The target is the head-tail adaptor protein from Micrococcaceae.

Target sequence: MTDALHQVMVTAHVPTGATTPAPDGTPTKTRTRIDWGPCNFQPASSTEDRAGKHTVTGEYFISGPLDPRITAGSIITVAGNTYKVKAEPKHFASGILDHTEVNLLQQKG

Starting minibinder sequence: SPPVLSRRAYPYIFFIVKRALSPLKSKEEQVEFLEEVLEELLSMGKDGSREEKRDALRLMRRIRRYVRRNAPENRELRRIIRRYIRKLRRQ

All structures and binding outcomes here are computed predictions, and none comes from an assay.

Variant Y12F with I16T shows a predicted loss in affinity against the starting design. Both swaps are in the binder's first helix, where Tyr12 lies against target Ser63, Gly64, Pro65 and His99, and Ile16 meets target Leu97. The variant cannot be placed reliably on the target. Losing the tyrosine hydroxyl or putting a polar threonine beside a leucine could each be responsible. The starting design stays.

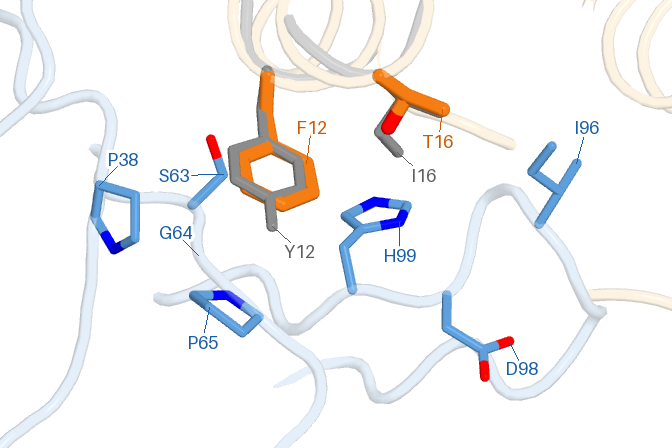
Y12F and I16T near target Ser63, Pro65, Ile96 and His99, with old side chains in gray, new ones in orange and target residues in blue. Throughout, dashed lines are the polar contacts of just the one model drawn; the description keeps to bonds found in a majority of the models.

The predicted affinity conferred by L5I with I13L exceeds that of the starting design. Binder residue 5, in the N-terminal loop, keeps its contact with target Phe92, and residue 13, in the first helix, keeps target Leu97. Both now also reach target His99, so shifting the branch points of these hydrophobic side chains seems to improve their fit. Binder Ser6 gives up a hydrogen bond to target Lys90, and binder Val37 its contact with Leu97. Both swaps are carried forward.

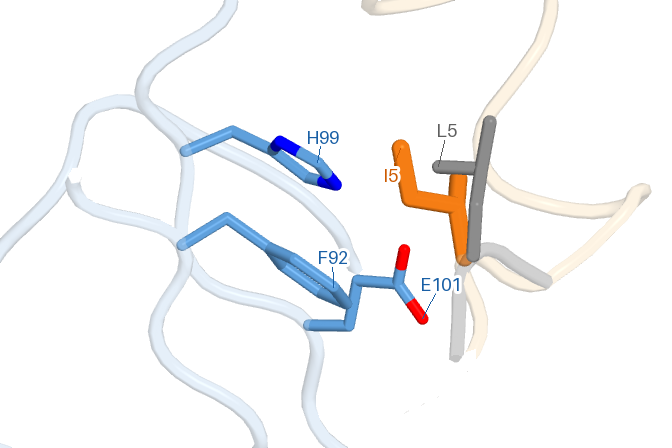
L5I beside target Phe92, His99 and Glu101.

Next come F15P and E36M, and the resulting design is modelled as a looser binder than the best design so far. Binder Phe15 rests against target Gln7 and Pro38, whereas proline only grazes Gln7. In the second helix, Met36 touches target Ile96 as the glutamate does. Proline is the likelier cause, since it removes an aromatic surface and lacks the backbone NH that a helix uses for hydrogen bonding.

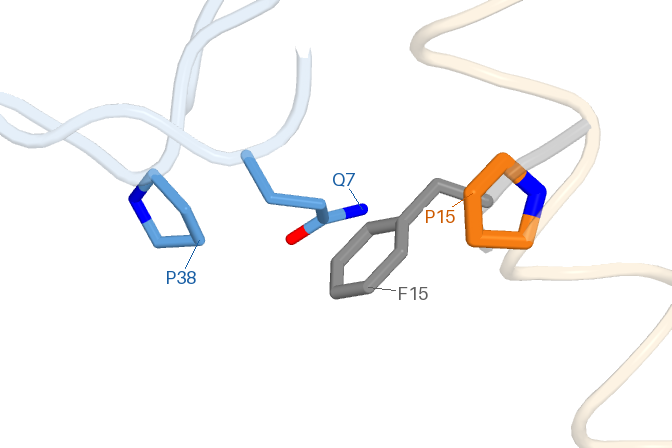
F15P beside target Gln7 and Pro38.

Y12E with E36Q is computed to be strongly unfavorable for binding. No dependable complex emerges, so only the old contacts offer a guide. Glutamine is a mild change beside target Ile96, but glutamate at binder position 12 replaces a broad ring with a flexible, charged group. That probably suits the surface around target Gly64 and Pro65 poorly.

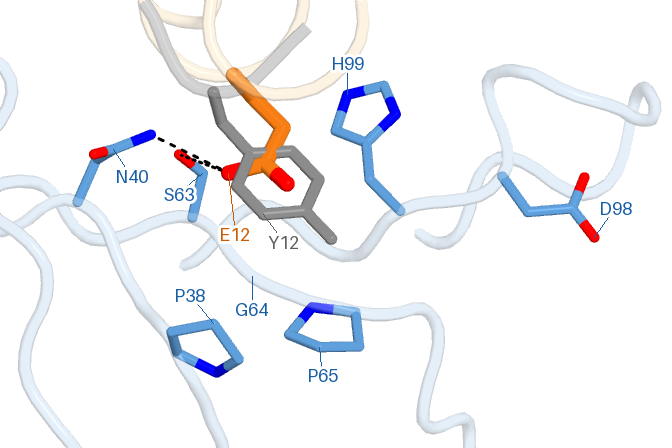
Y12E among target Ser63, Gly64, Pro65, Asp98 and His99.

Variant I5L with A9K gives a large loss in predicted affinity. Binder Ala9, in the first helix, sits against target Phe61 and Glu101, and the variant's placement is uncertain. Leu5 merely restores the starting residue, which points suspicion at Lys9. Although lysine could in principle pair with Glu101, there may be room for little more than a methyl group.

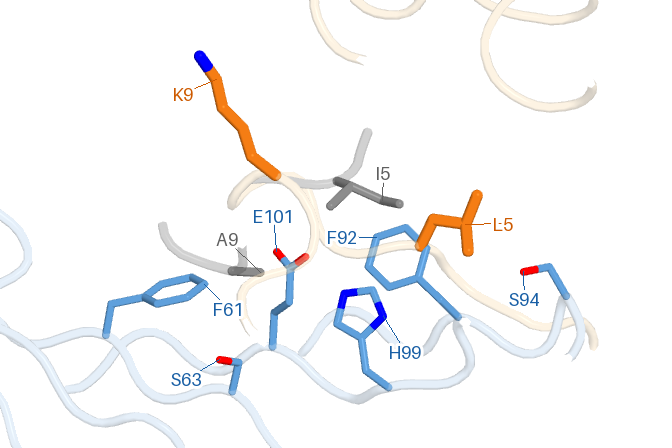
A9K and I5L, laid onto the earlier design's pose, near target Phe61, Phe92, His99 and Glu101.

With V4R and E36R, the expected affinity rises above that of the best design so far. In the binder's loop, Val4 makes a backbone hydrogen bond to target Lys90, while Arg4 only brushes Lys90 and Phe92. Binder Arg36 retains the contact with target Ile96, and binder Arg8 loses its hold on target Gln42. These contacts do not explain the gain. Both arginines are kept.

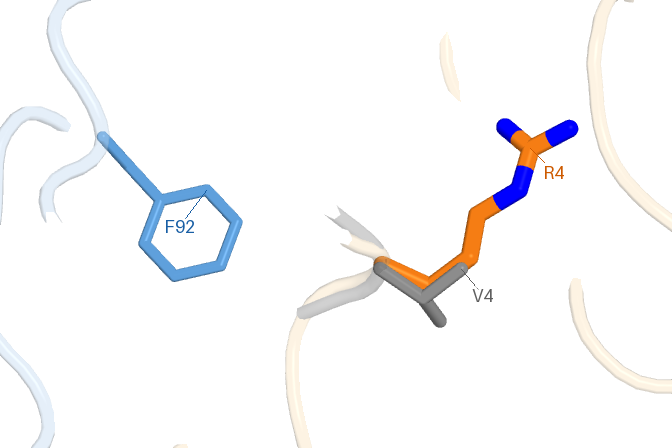
V4R beside target Phe92.

The design with Y12S and V37K is predicted to bind far more loosely than the best design so far. It has no well-defined position on the target. Serine is presumably too small to cover the patch from target Ser63 to Pro65 that binder Tyr12 occupies. Lys37 also brings a charge to the second helix where valine meets target Ile96, so either swap could do the damage.

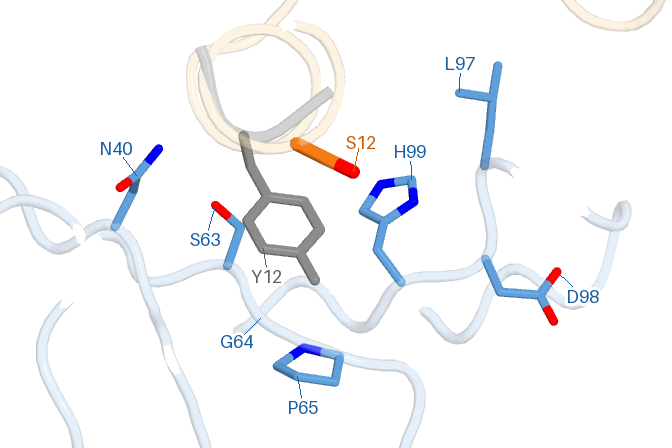
Y12S, laid onto the earlier design's pose, near target Ser63, Gly64, Pro65 and His99.

Pairing L13T with I16V is strongly unfavorable for modelled binding. Both first-helix positions still touch target Leu97, but Thr13 no longer reaches target His99. The binder's loop contacts shift too: Pro3 leaves target Lys90, Ile5 trades target Phe92 for Leu97, and Ser6 leaves target Phe61. New contacts from binder Arg8 to target Gln42 and binder Pro11 to target Asn40 do not compensate. The smaller side chains seem to underfill the hydrophobic center of the interface.

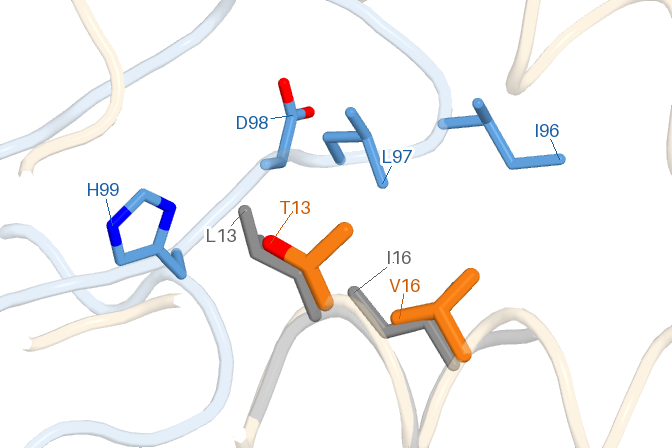
L13T and I16V beside target Ile96, Leu97, Asp98 and His99.

Variant R4H with A9Q shows a steep drop in computed affinity. Its new contacts cannot be assigned with confidence. Binder Arg4 has only a light touch on the target to lose, whereas Ala9 sits directly against target Phe61 and Glu101. Glutamine is uncharged, so if position 9 is responsible, bulk is a better common explanation than charge for this result and the one with lysine.

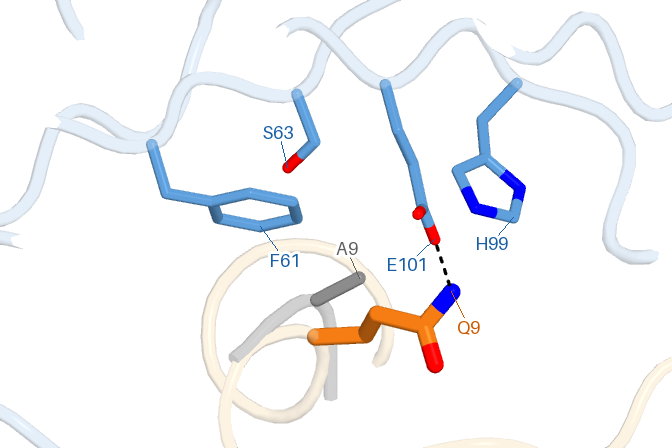
A9Q among target Phe61, Ser63, His99 and Glu101.

The affinity predicted for P11L with R36Y falls far short of that of the best design so far. Binder Pro11 skims target Asn40, binder Arg36 lies against target Ile96, and the variant finds no reliable placement. Proline may help shape the beginning of the first helix, or a rigid ring may fit position 36 less well than a flexible chain. This design cannot separate the two.

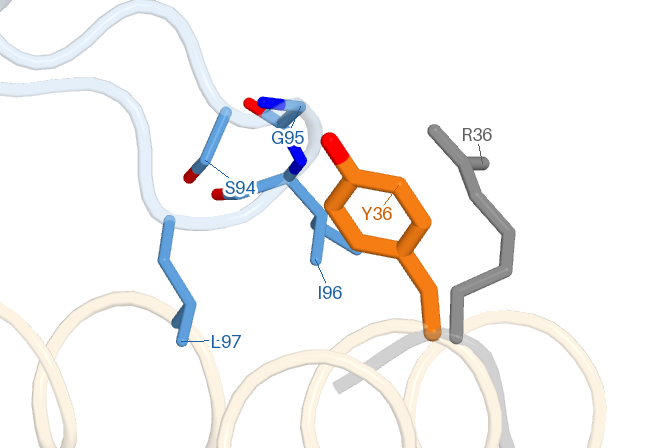
R36Y, laid onto the earlier design's pose, beside target Ser94, Gly95, Ile96 and Leu97.

R4K and A9K are evaluated together, and the result is expected to be a much looser binder than the best design so far. The modelled complex is too uncertain to read. R4K preserves the positive charge in the binder's loop and is the conservative swap. Lys9 has now fared badly with different partners, which supports the inference that a long side chain crowds target Phe61 and Glu101.

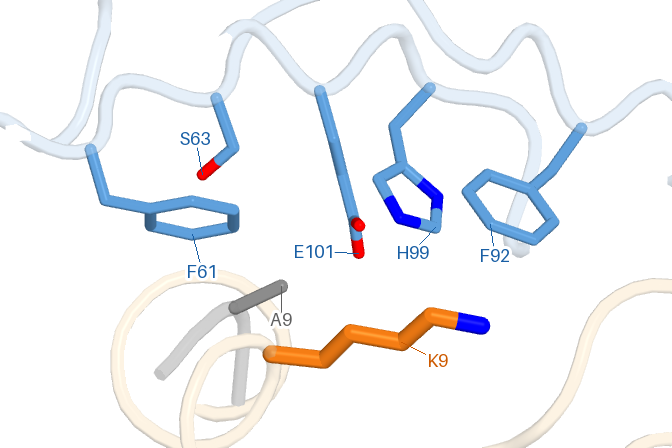
A9K among target Phe61, Ser63, Phe92, His99 and Glu101.

R4A with S6I has a strongly unfavorable effect on predicted binding. Binder Ser6, in the loop leading into the first helix, touches target Phe61 and makes a backbone hydrogen bond to target Glu101. No trustworthy arrangement is found for the variant. A branched, nonpolar isoleucine might distort that backbone contact, though removing the charge of binder Arg4 may also matter.

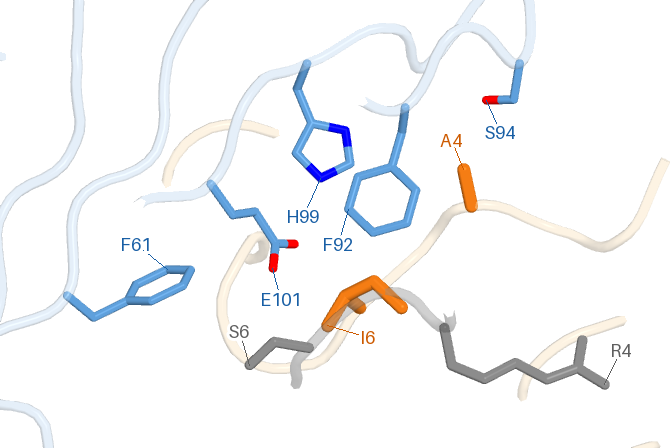
S6I and R4A near target Phe61, Phe92, His99 and Glu101.

Variant R8H with Y12M brings a large loss in modelled affinity. In the binder's first helix, Arg8 contacts target Ala44 and Phe61, while His8 contacts Gln42 and Phe61. Met12 keeps target Ser63 and Gly64 and adds Asn40, but misses Pro65 and His99. Binder Glu40 also loses its contact with target Gly95 and its hydrogen bond to the Leu97 backbone. Methionine appears to be an incomplete substitute for the tyrosine ring, although His8 may share the blame.

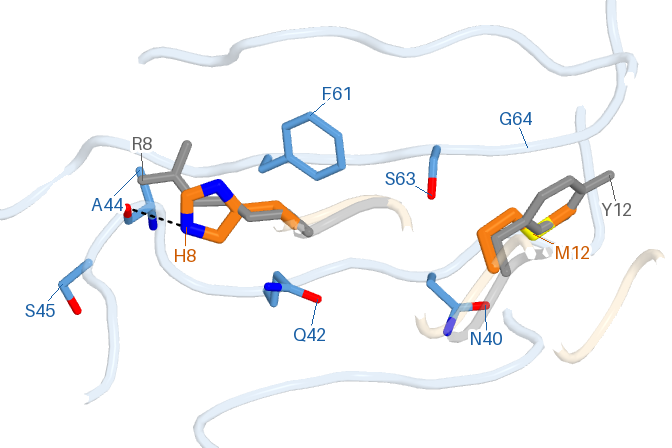
Y12M and R8H near target Asn40, Gln42, Ala44, Phe61, Ser63 and Gly64.

The computed affinity conferred by S6D with F15W exceeds that of the best design so far. Binder Phe15 touches only target Gln7 at this stage, and the larger Trp15 spans both Gln7 and Pro38. Asp6 preserves the contact with target Phe61 and the backbone hydrogen bond to Glu101, despite bringing like charges close. Binder Arg8 gives up packing against target Ala44, but gains contact with Gln42 and a hydrogen bond to Asn103. The wider ring and the altered arginine contacts plausibly outweigh the repulsion. Neither swap is tested alone, and both are carried forward.

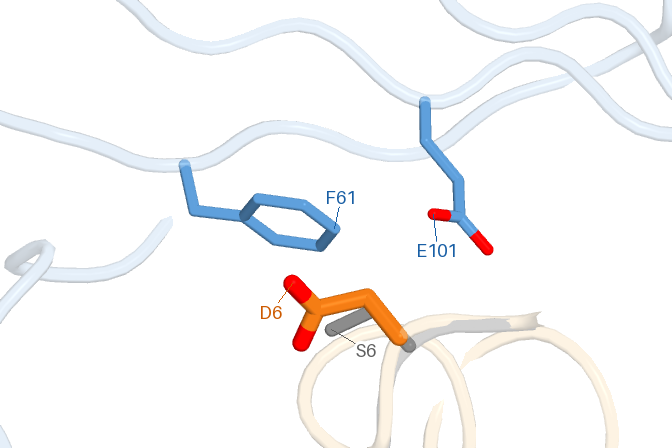
S6D beside target Phe61 and Glu101.

With V37W and L41D, the design is predicted to be a far looser binder than the best design so far. In the second helix, binder Val37 meets target Ile96 and Leu97, and Leu41 meets Leu97. Trp37 keeps only Leu97, and Asp41 makes no lasting contact. Binder Glu40 loses target Gly95 and its hydrogen bond to the Ile96 backbone, while binder Pro3 leaves target Lys90. Added bulk and charge probably spoil the nonpolar cradle around this target loop.

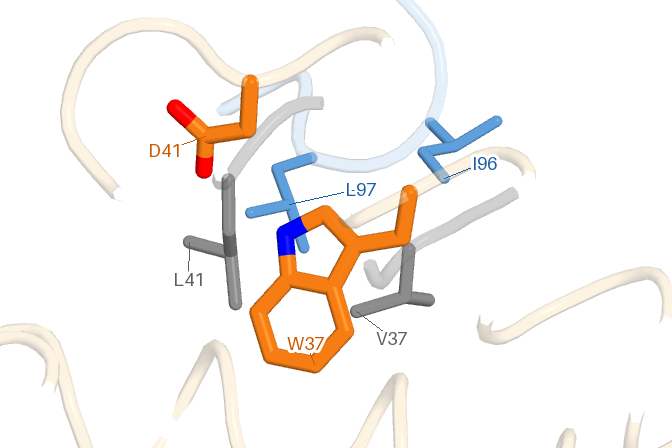
V37W and L41D beside target Ile96 and Leu97.

L13K with E40L is predicted to be highly unfavorable. Binder Glu40, in the second helix, hydrogen-bonds to target Ser94 and to the backbone of Ile96 and Leu97, which a leucine side chain cannot do. Lys13 puts a charge where leucine nestles against target Leu97 and His99. The variant has no clear binding mode, and either swap could account for that.

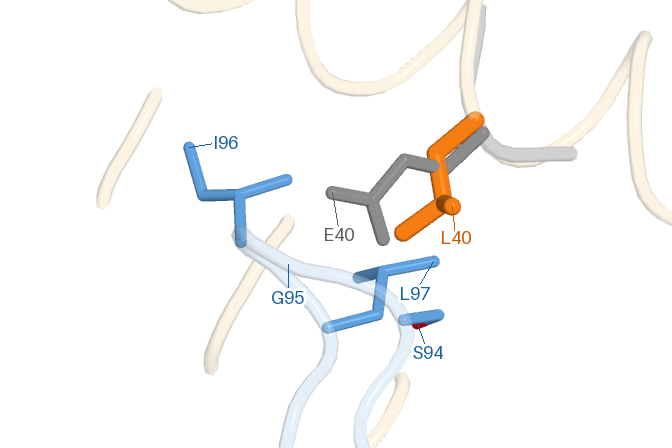
E40L, laid onto the earlier design's pose, beside target Ser94, Gly95, Ile96 and Leu97.

Variant D6W with R8M shows a large loss in expected affinity. Binder Asp6 and Arg8 both lean on target Phe61, and Arg8 hydrogen-bonds to target Asn103 and the Ala44 backbone. The variant's position is unresolved. Methionine lacks the hydrogen-bond donors of arginine, and tryptophan may be too bulky for a site where small, polar serine and aspartate fit.

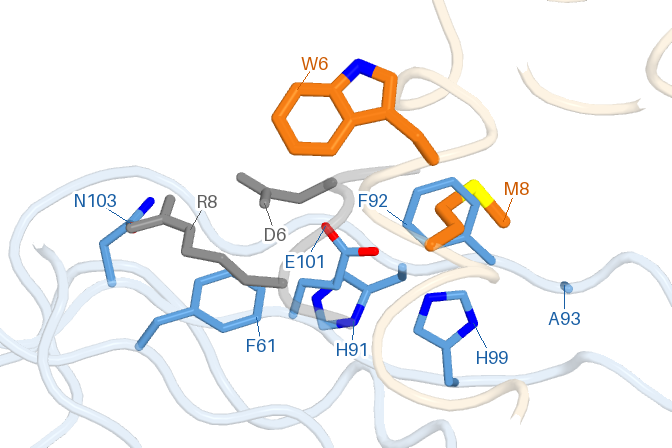
R8M and D6W, laid onto the earlier design's pose, near target Phe61, Phe92, Glu101 and Asn103.

The modelled affinity of P11I with E40T trails that of the best design so far by a wide margin. No convincing complex results. Threonine can form hydrogen bonds, but is probably too short to reach the target loop from Ser94 to Leu97 as binder Glu40 does. Binder Pro11 only lightly touches target Asn40, yet its replacement may also cost something through backbone shape.

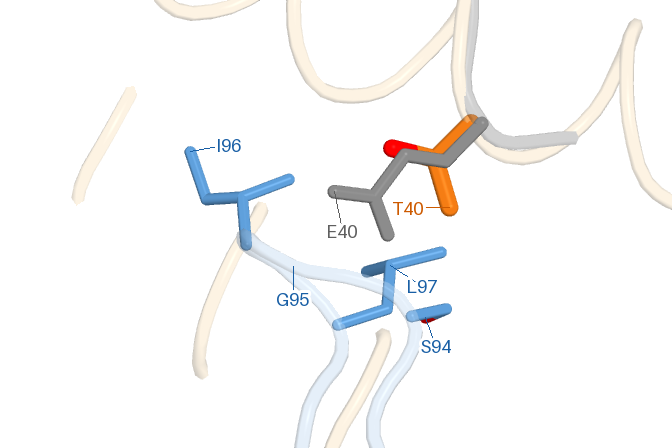
E40T, laid onto the earlier design's pose, beside target Ser94, Gly95, Ile96 and Leu97.

The best design overall carries V4R, L5I, S6D, I13L, F15W and E36R. It is predicted to bind far better than the starting design, and its interface is modelled with confidence.

Final sequence: SPPRIDRRAYPYLFWIVKRALSPLKSKEEQVEFLERVLEELLSMGKDGSREEKRDALRLMRRIRRYVRRNAPENRELRRIIRRYIRKLRRQ

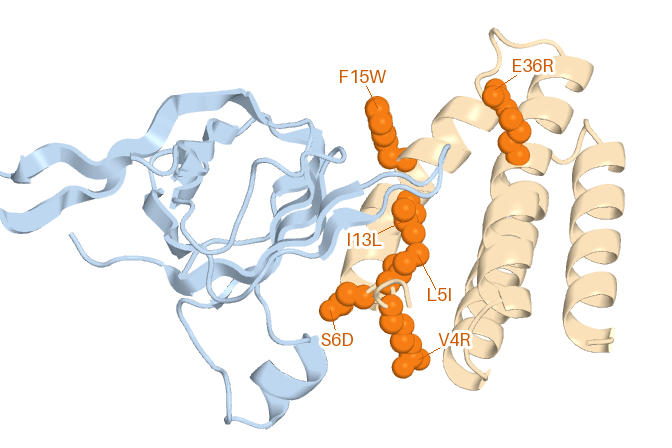
The whole final complex, with the target in pale blue, the binder in pale orange and the side chains that differ from the start as orange spheres.

The predictions favor a binder that surrounds target Ile96 and Leu97 with medium-sized aliphatic side chains, here Leu13, Ile16, Val37 and Leu41, while Glu40 hydrogen-bonds to target Ser94 and the loop backbone. Binder Ile5 extends this nonpolar surface to target Phe92 and His99. The first helix does best with tyrosine at 12 over target Ser63 to Pro65, a large aromatic ring at 15 against target Gln7 and Pro38, alanine at 9 against target Phe61 and Glu101, and arginine at 8 reaching target Ala44 and Asn103. A small polar residue suits binder position 6, and arginines at 4 and 36 are favored together for reasons the contacts leave open.

Because the swaps come in pairs, each single-position preference is an inference. With that limit, the predictions argue against enlarging binder Ala9, replacing Tyr12, Pro11 or Glu40, placing bulky nonpolar groups at 6 or proline at 15, and bringing polar or charged side chains into the hydrophobic cluster around target Leu97.